A nanobody against a helical face of a Collinsella DUF4176 protein

The surface covered by the binder was a helical stretch near the C-terminus of a DUF4176 domain-containing protein from Collinsella. It presented aromatic and small nonpolar side chains, flanked by charged ones. The binder was a nanobody, numbered here sequentially along its chain. All structures and all shifts in binding were computed, and none was checked by experiment.

Target sequence: MIAKEDWLPVGSVVMVEGALRPLMVAGVMALDGKTNRYWDYVGVPYPEGRAGSDEGYFFDKGMVERLCQLGYLDDRGYAFQVFLEANTPAFERMRGEGRDADEGE

Starting binder: EVQLQESGGGLVQAGGSLRLSCAASGSLFSNDLVGWYRQAPGKQREVVAVIVLNGITGYVDSVKGRFTISRDNAKNTVYLQMNSLKPEDTAVYYCNVFNLRSPLRDEWGKGTLVTVSS

Predicted starting complex, target first:
Amino acid sequence: MIAKEDWLPVGSVVMVEGALRPLMVAGVMALDGKTNRYWDYVGVPYPEGRAGSDEGYFFDKGMVERLCQLGYLDDRGYAFQVFLEANTPAFERMRGEGRDADEGE
Amino acid sequence: EVQLQESGGGLVQAGGSLRLSCAASGSLFSNDLVGWYRQAPGKQREVVAVIVLNGITGYVDSVKGRFTISRDNAKNTVYLQMNSLKPEDTAVYYCNVFNLRSPLRDEWGKGTLVTVSS
Repeated sequence: MIAKEDWLPVGSVVMVEGALRPLMVAGVMALDGKTNRYWDYVGVPYPEGRAGSDEGYFFDKGMVERLCQLGYLDDRGYAFQVFLEANTPAFERMRGEGRDADEGE
Repeated sequence: EVQLQESGGGLVQAGGSLRLSCAASGSLFSNDLVGWYRQAPGKQREVVAVIVLNGITGYVDSVKGRFTISRDNAKNTVYLQMNSLKPEDTAVYYCNVFNLRSPLRDEWGKGTLVTVSS
């Protein structure tokens, strides 16, 4: 298990607040183009996944209630995790309209 | 397709420095992620540092403060500057671009050997 504040890898299966079914993480640092809002994750229903055009289910780290399965990680997966850690300050600036990079309050 | 070639390895004493080069012979895009990885004898290959070509860099804890990844846009080359080298840094070093353009092939190069003597 990567640390609690770390990014979940794509392929992780989680239970999210208010959901009656698990979601599989399909993307990270996700932009919802319909609302122009950034989220930590976009997921698809588990186990059927996505078969066509996708509206996805957007959620943040704080909404995750249970980790059912950690996604697959190899050396490239860990490389992407290093990028996500390094990119977190910039991502938080973009998602927080009018809130700048001062996430340490 | 992008072809990457590693160079710059060699034998160096502990405390020394080396600069590795990862030369690209194809198009790289500003959001491509290039990583340096290393594999010590008998161990699995592990990430060392990453760069997104528009500027974001990241490092594993064991090399933070000692290694610097950078890009020379004019030469289409990514560098790994390795300072304060330790015997534990001895490995074959590889670079690779993080993309899914060829998911059916493993496109790792031969790497470049770095040996750090005590």

In the starting model, the binder's Leu33, Val50, Val52 and Ile56 gathered around the target's Phe83, while Phe98 of CDR3 lay against the target's Arg76 and Phe80. From the framework, Tyr37 and Val47 covered the target's Ala79, and Arg45 and Lys64 formed salt bridges with its Asp75 and Glu85, respectively. This starting design served as the best design so far until a candidate displaced it.

The first candidate carried methionine in place of both Val50 and Tyr59, in CDR2. What followed for predicted binding was a large impairment. Val50 had rested against the target's Ala79, Val82 and Phe83, whereas Tyr59 only grazed Val82. The candidate could not be placed reliably on the target, and neither change could be blamed separately.

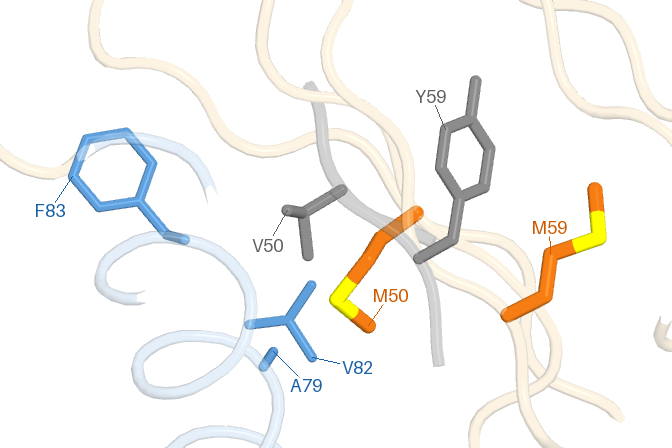
Methionines at binder positions 50 and 59 near the target's Ala79, Val82 and Phe83, with old side chains gray, new ones orange and target residues blue. Only one of the repeated predictions is pictured each time, with dashes for its possible hydrogen bonds; the discussion ignores those that don't recur across predictions.

With glutamine in place of Leu33, in CDR1, the binder was predicted to hold the target far more loosely. Leucine had lain against the target's Phe83, and glutamine yielded no dependable model. A polar amide was presumably a poor partner for that nonpolar ring.

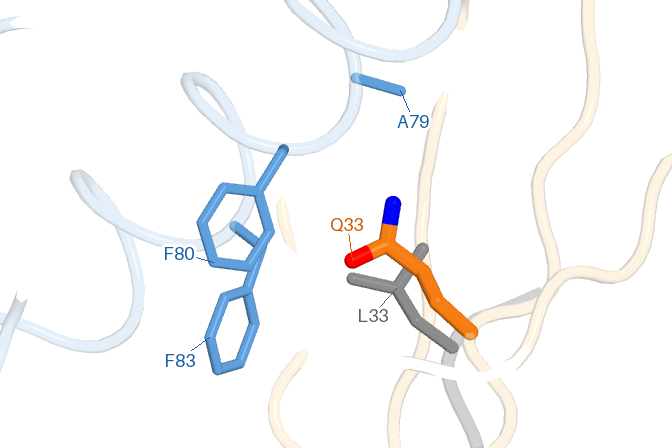
Glutamine in place of Leu33, with the target's Ala79, Phe80 and Phe83.

Relative to the best design so far, isoleucine in place of Gly58, in CDR2, was expected to bind much worse. The glycine had skimmed the target's Val82 and Ala86, perhaps leaving no room for a side chain. The new complex had no settled arrangement.

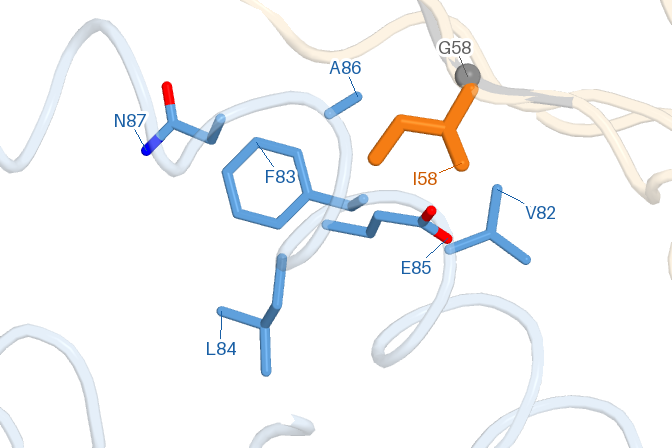
Isoleucine in place of Gly58, overlaid on the earlier model beside the target's Val82 to Asn87.

Introduced into the same design, histidine in place of Leu33 produced a large loss in predicted binding. The binder's position became uncertain, suggesting that a polar ring could not replace leucine's hydrophobic contact with the target's Phe83.

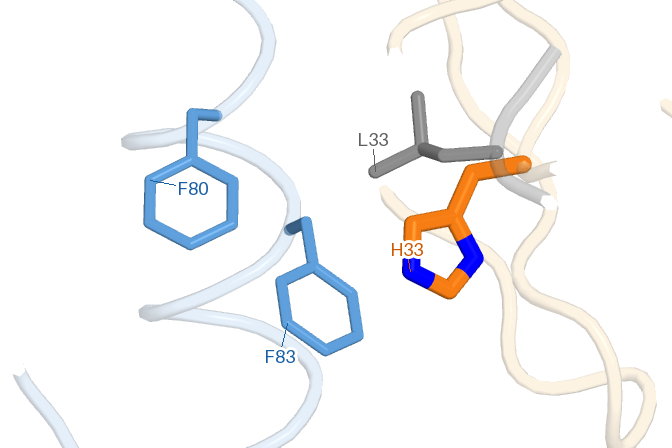
Histidine in place of Leu33, overlaid on the earlier model beside the target's Phe80 and Phe83.

Upon placing proline at Ile56, in CDR2, and leucine at Phe98, the complex was predicted to form more readily. Proline kept isoleucine's contacts with the target's Ala86 and Asn87 but gave up Phe83, while leucine retained the target's Arg76 and Phe80 and added Ala79. This candidate could not apportion the gain between the changes. Both were carried forward in the new best design so far.

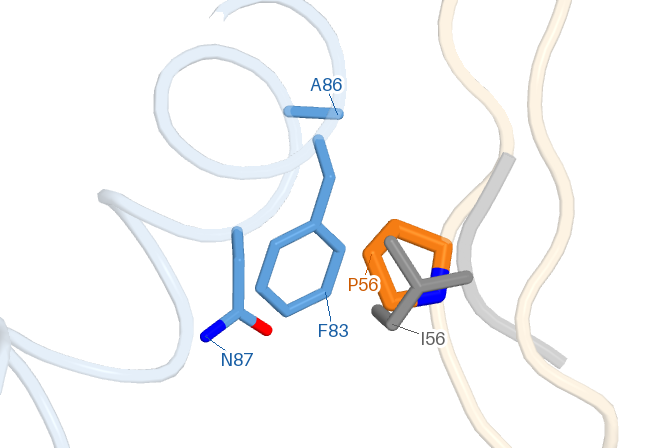
Proline in place of Ile56, with the target's Phe83, Ala86 and Asn87.

The binder was next given lysine in place of Pro56. The computed consequence was a severe impairment. Proline had sat against the target's Ala86 and Asn87, but the lysine candidate found no convincing placement. A long, flexible side chain may have fitted this site less well than a compact ring.

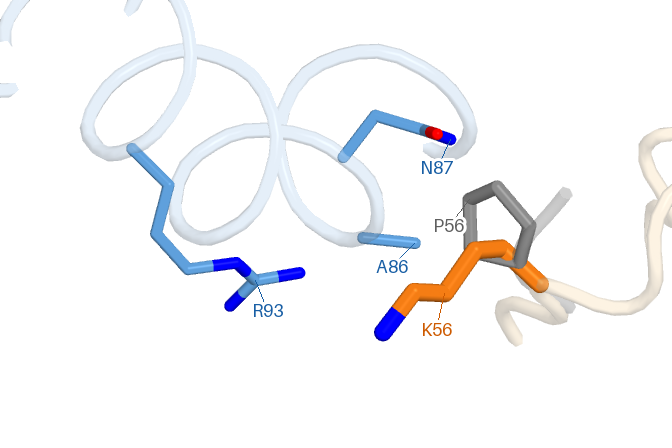
Lysine in place of Pro56, with the target's Ala86, Asn87 and Arg93.

With tyrosine in place of Pro56 and tryptophan in place of Tyr59, the modelled binder gripped the target much less tightly. Tyrosine met the target's Ala90 instead of Ala86 and Asn87, while tryptophan, like its predecessor, only brushed Val82. The altered contacts pointed toward position 56, without isolating it.

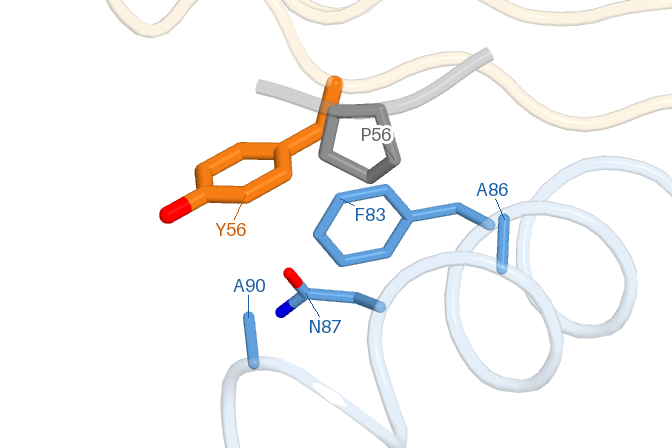
Tyrosine in place of Pro56, with the target's Phe83, Ala86, Asn87 and Ala90.

Against the best design so far, valine in place of Leu33 with histidine in place of Asp106, in CDR3, was predicted to bind far worse. In that design Leu33 touched the target's Phe80 as well as Phe83, and Asp106 formed a salt bridge with its Arg76. No reliable model emerged, and either the shorter side chain or the missing negative charge could have been responsible.

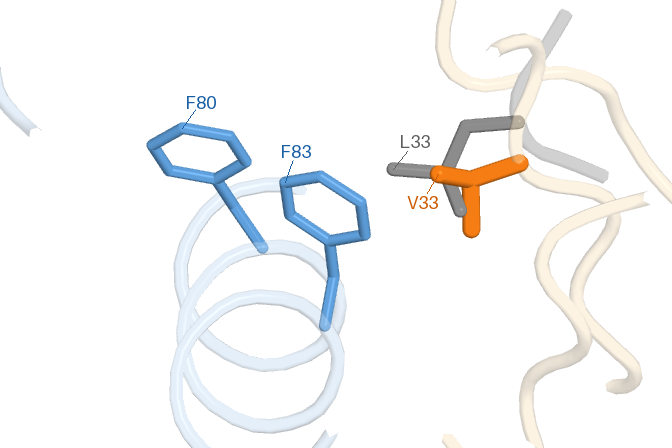
Valine in place of Leu33, with the target's Phe80 and Phe83.

Introducing tyrosine in place of Leu33 and valine in place of Gly58 brought a steep loss in computed binding. The complex was left poorly defined. Both changes added bulk, one against the target's Phe80 and Phe83 and the other beside its Val82 and Ala86, so crowding was a plausible cause.

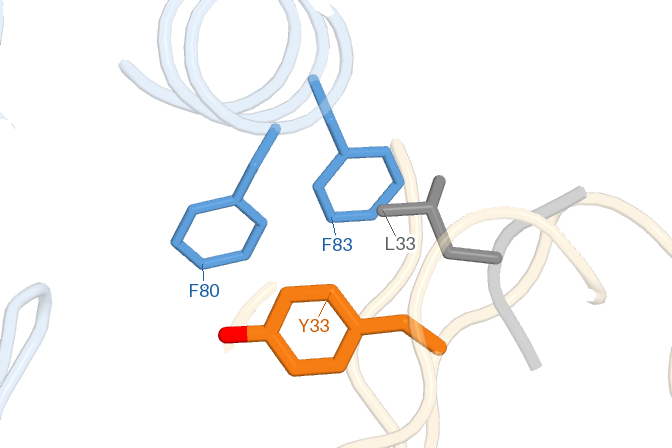
Tyrosine in place of Leu33, with the target's Phe80 and Phe83.

With glutamate in place of Leu33 and leucine in place of Pro56, the complex was expected to form far less readily. Its geometry could not be established. Burying a carboxylate against the target's Phe80 and Phe83 would be costly, although removing proline from beside its Ala86 and Asn87 may also have mattered.

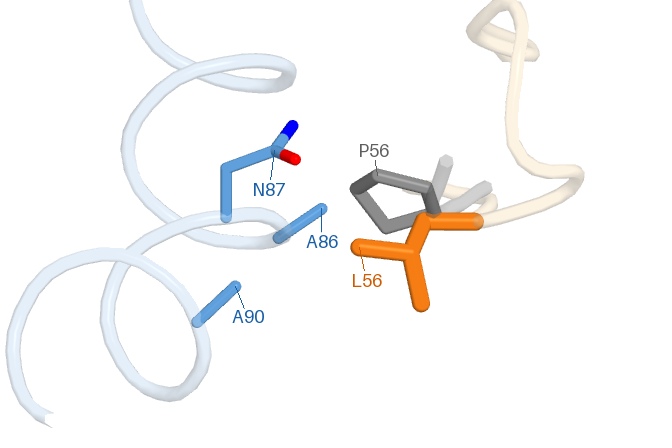
Leucine in place of Pro56, with the target's Ala86, Asn87 and Ala90.

Another candidate took tryptophan in place of Val50 and valine in place of Tyr59. Predicted binding was greatly impaired, and no trustworthy arrangement was found. Tryptophan may have been too large for valine's seat among the target's Ala79, Val82 and Phe83, though the change at the more peripheral position 59 was not tested separately.

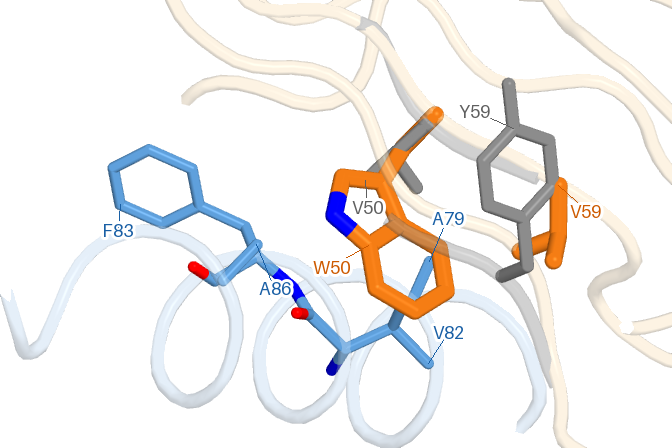
Tryptophan at binder position 50 and valine at 59, overlaid on the earlier model beside the target's Ala79, Val82, Phe83 and Ala86.

Given phenylalanine in place of Pro56 and glutamate in place of Asp106, the binder was predicted to attach more loosely. Phenylalanine kept the target's Asn87 but exchanged Ala86 for Ala90. Glutamate preserved the salt bridge to the target's Arg76 and also lay against that residue, making position 56 the likelier source of the decline.

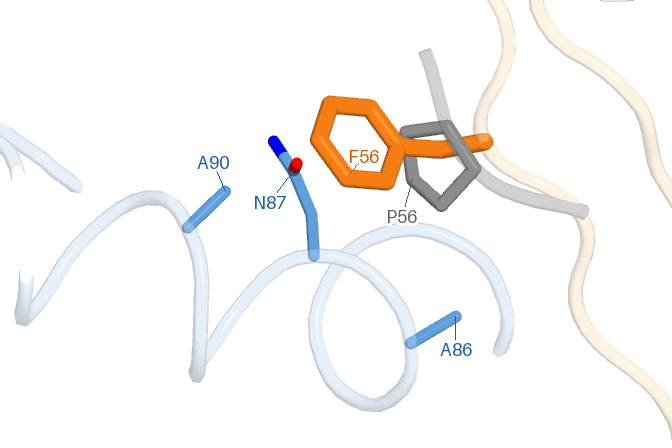
Phenylalanine in place of Pro56, with the target's Ala86, Asn87 and Ala90.

Compared with the best design so far, methionine in place of Val50 with tyrosine in place of Leu98 was expected to bind much worse. The old side chains both touched the target's Ala79, and their larger replacements gave no credible model. Methionine at 50 had now featured in two heavy predicted losses, though never alone.

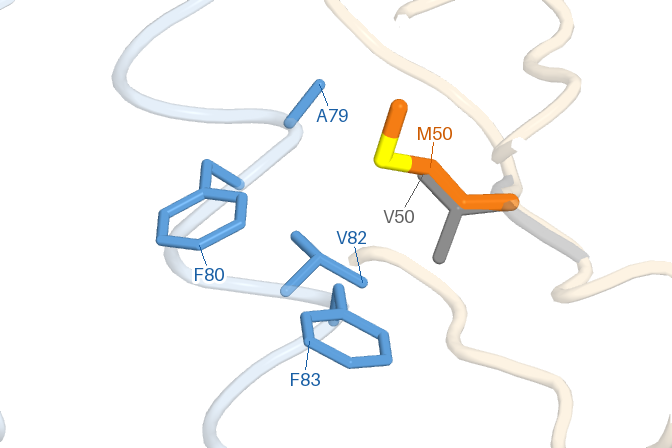
Methionine in place of Val50, overlaid on the earlier model beside the target's Ala79, Phe80, Val82 and Phe83.

Valine in place of Leu33, introduced with arginine in place of Pro56, produced a large loss in modelled binding. Valine still reached the target's Phe83 but no longer Phe80. Arginine left the target's Ala86 and Asn87 for Ala90 and came close to its Arg93, where the like charges probably repelled.

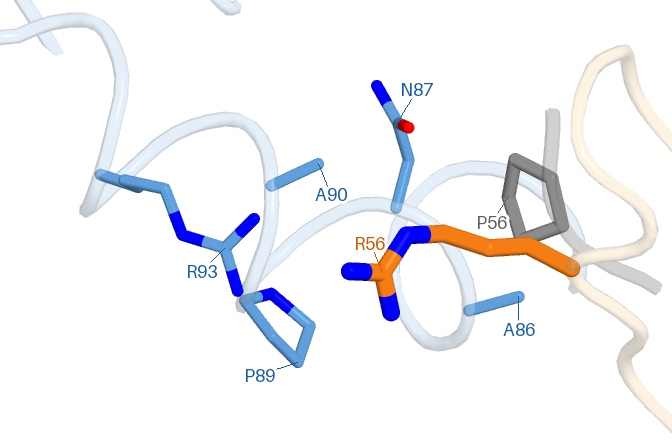
Arginine in place of Pro56, with the target's Ala86, Asn87, Pro89, Ala90 and Arg93.

Upon substituting leucine for Gly58 and glutamate for Asp106, the complex was predicted to form much less readily. The binder could not be positioned with confidence. Since glutamate had maintained the bridge to the target's Arg76 earlier, suspicion fell on leucine crowding the target's Val82 and Ala86.

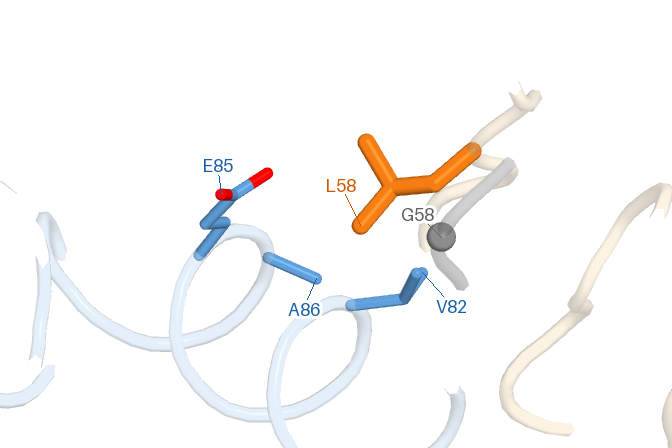
Leucine in place of Gly58, with the target's Val82, Glu85 and Ala86.

The binder then received phenylalanine in place of Leu33 and lysine in place of Val50. What followed was a major impairment of computed binding, with no dependable structure. Both old side chains had lain against the target's Phe83, and a bigger ring and a charge may each have disturbed that nonpolar cluster.

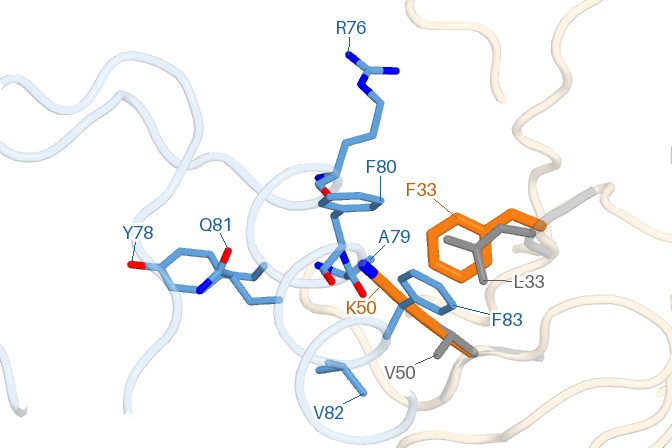
Phenylalanine at binder position 33 and lysine at 50, overlaid on the earlier model beside the target's Arg76 and Tyr78 to Phe83.

With leucine in place of Val50 and methionine in place of Val52, also in CDR2, the binder was predicted to hold far more loosely. Leucine still met the target's Ala79, Val82 and Phe83, and methionine still met Phe83. Elsewhere, however, the binder's Tyr37 lost the target's Asp75, and Pro56 lost Ala86 and Asn87. The longer side chains may have propped the two surfaces apart.

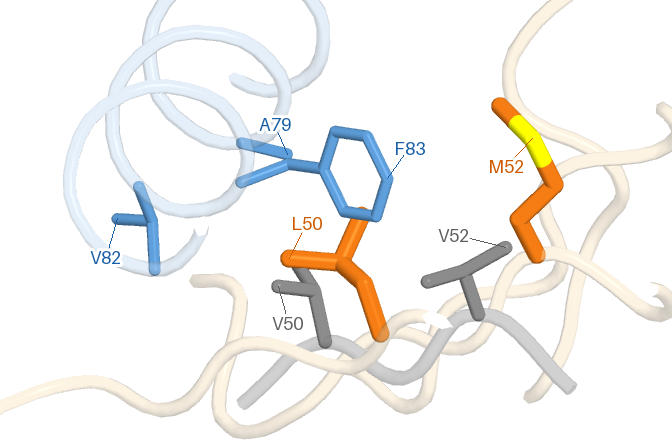
Leucine at binder position 50 and methionine at 52, with the target's Ala79, Val82 and Phe83.

Relative to the best design so far, phenylalanine in place of Leu98 was expected to bind better. The ring kept the target's Arg76 but not Ala79 or Phe80, while the binder's Asp106 gained close contact with Arg76. Better enclosure of the arginine may have helped, though the contacts alone did not explain the gain. This candidate became the best design so far. It differed from the start only by Pro56, which identified proline as the source of the earlier predicted improvement.

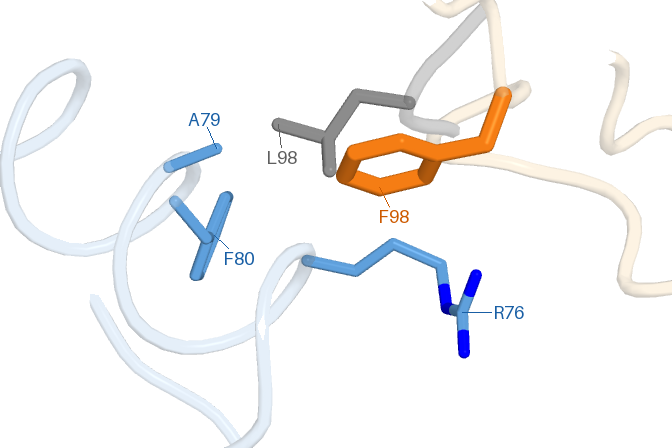
Phenylalanine in place of Leu98, with the target's Arg76, Ala79 and Phe80.

Introduced into that design, glycine in place of Asn54 and phenylalanine in place of Gly55, both in CDR2, produced a gain in predicted binding. Neither old residue had touched the target consistently, nor did the new glycine. Phe55 lay against the target's Phe83 and Asn87, while Pro56 lost a contact it had made with Phe83 in the preceding design. The aromatic pairing offered a plausible explanation, but glycine could also have helped the loop turn. Both changes were kept.

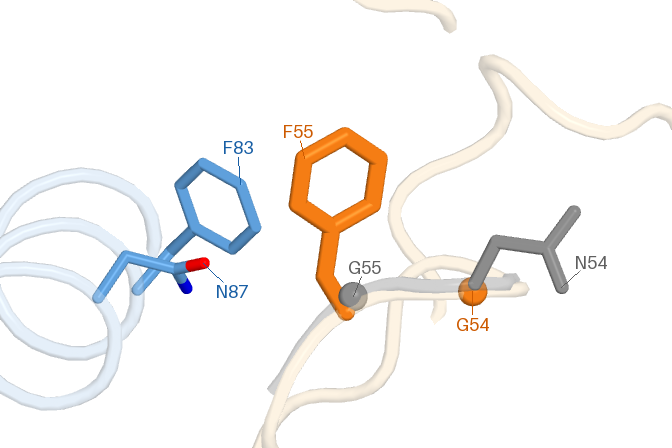
Glycine at binder position 54 and phenylalanine at 55, with the target's Phe83 and Asn87.

This candidate was the best overall. It differed from the start by Gly54, Phe55 and Pro56, had a confidently modelled interface, and was predicted to bind far better.

Final binder: EVQLQESGGGLVQAGGSLRLSCAASGSLFSNDLVGWYRQAPGKQREVVAVIVLGFPTGYVDSVKGRFTISRDNAKNTVYLQMNSLKPEDTAVYYCNVFNLRSPLRDEWGKGTLVTVSS

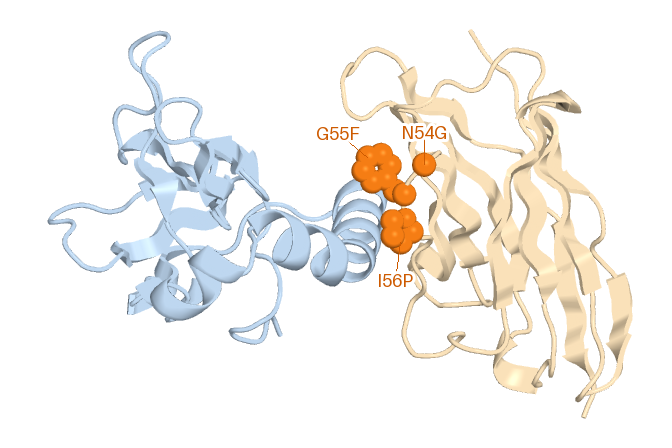
The final complex, with the target pale blue, the binder pale orange and side chains differing from the start as orange spheres.

The predictions favored a close nonpolar fit around the target's Ala79, Phe80, Val82 and Phe83, supplied by the binder's Leu33, Val50 and Val52, with Leu100 also reaching Phe80. Toward the target's Ala86 and Asn87, they favored proline at 56, preceded by glycine at 54 and phenylalanine at 55 as a pair. At the target's Arg76, they preferred phenylalanine to leucine at 98, beside an acidic residue at 106. The framework contacts of Tyr37, Val47 and Trp108 and the salt bridges of Arg45 and Lys64 completed the interface but were never varied, nor was Asp61, which lay near the like-charged Glu85 of the target.

The predictions disfavored polar replacements for Leu33, bulk at 58, and long or aromatic side chains at 56. Other replacements for Leu33 and larger residues at 50 and 52 also fared badly, although only paired changes tested them. On this evidence, the target favored compact side chains where the binder already lay close, and an added aromatic ring where CDR2 had left room beside Phe83.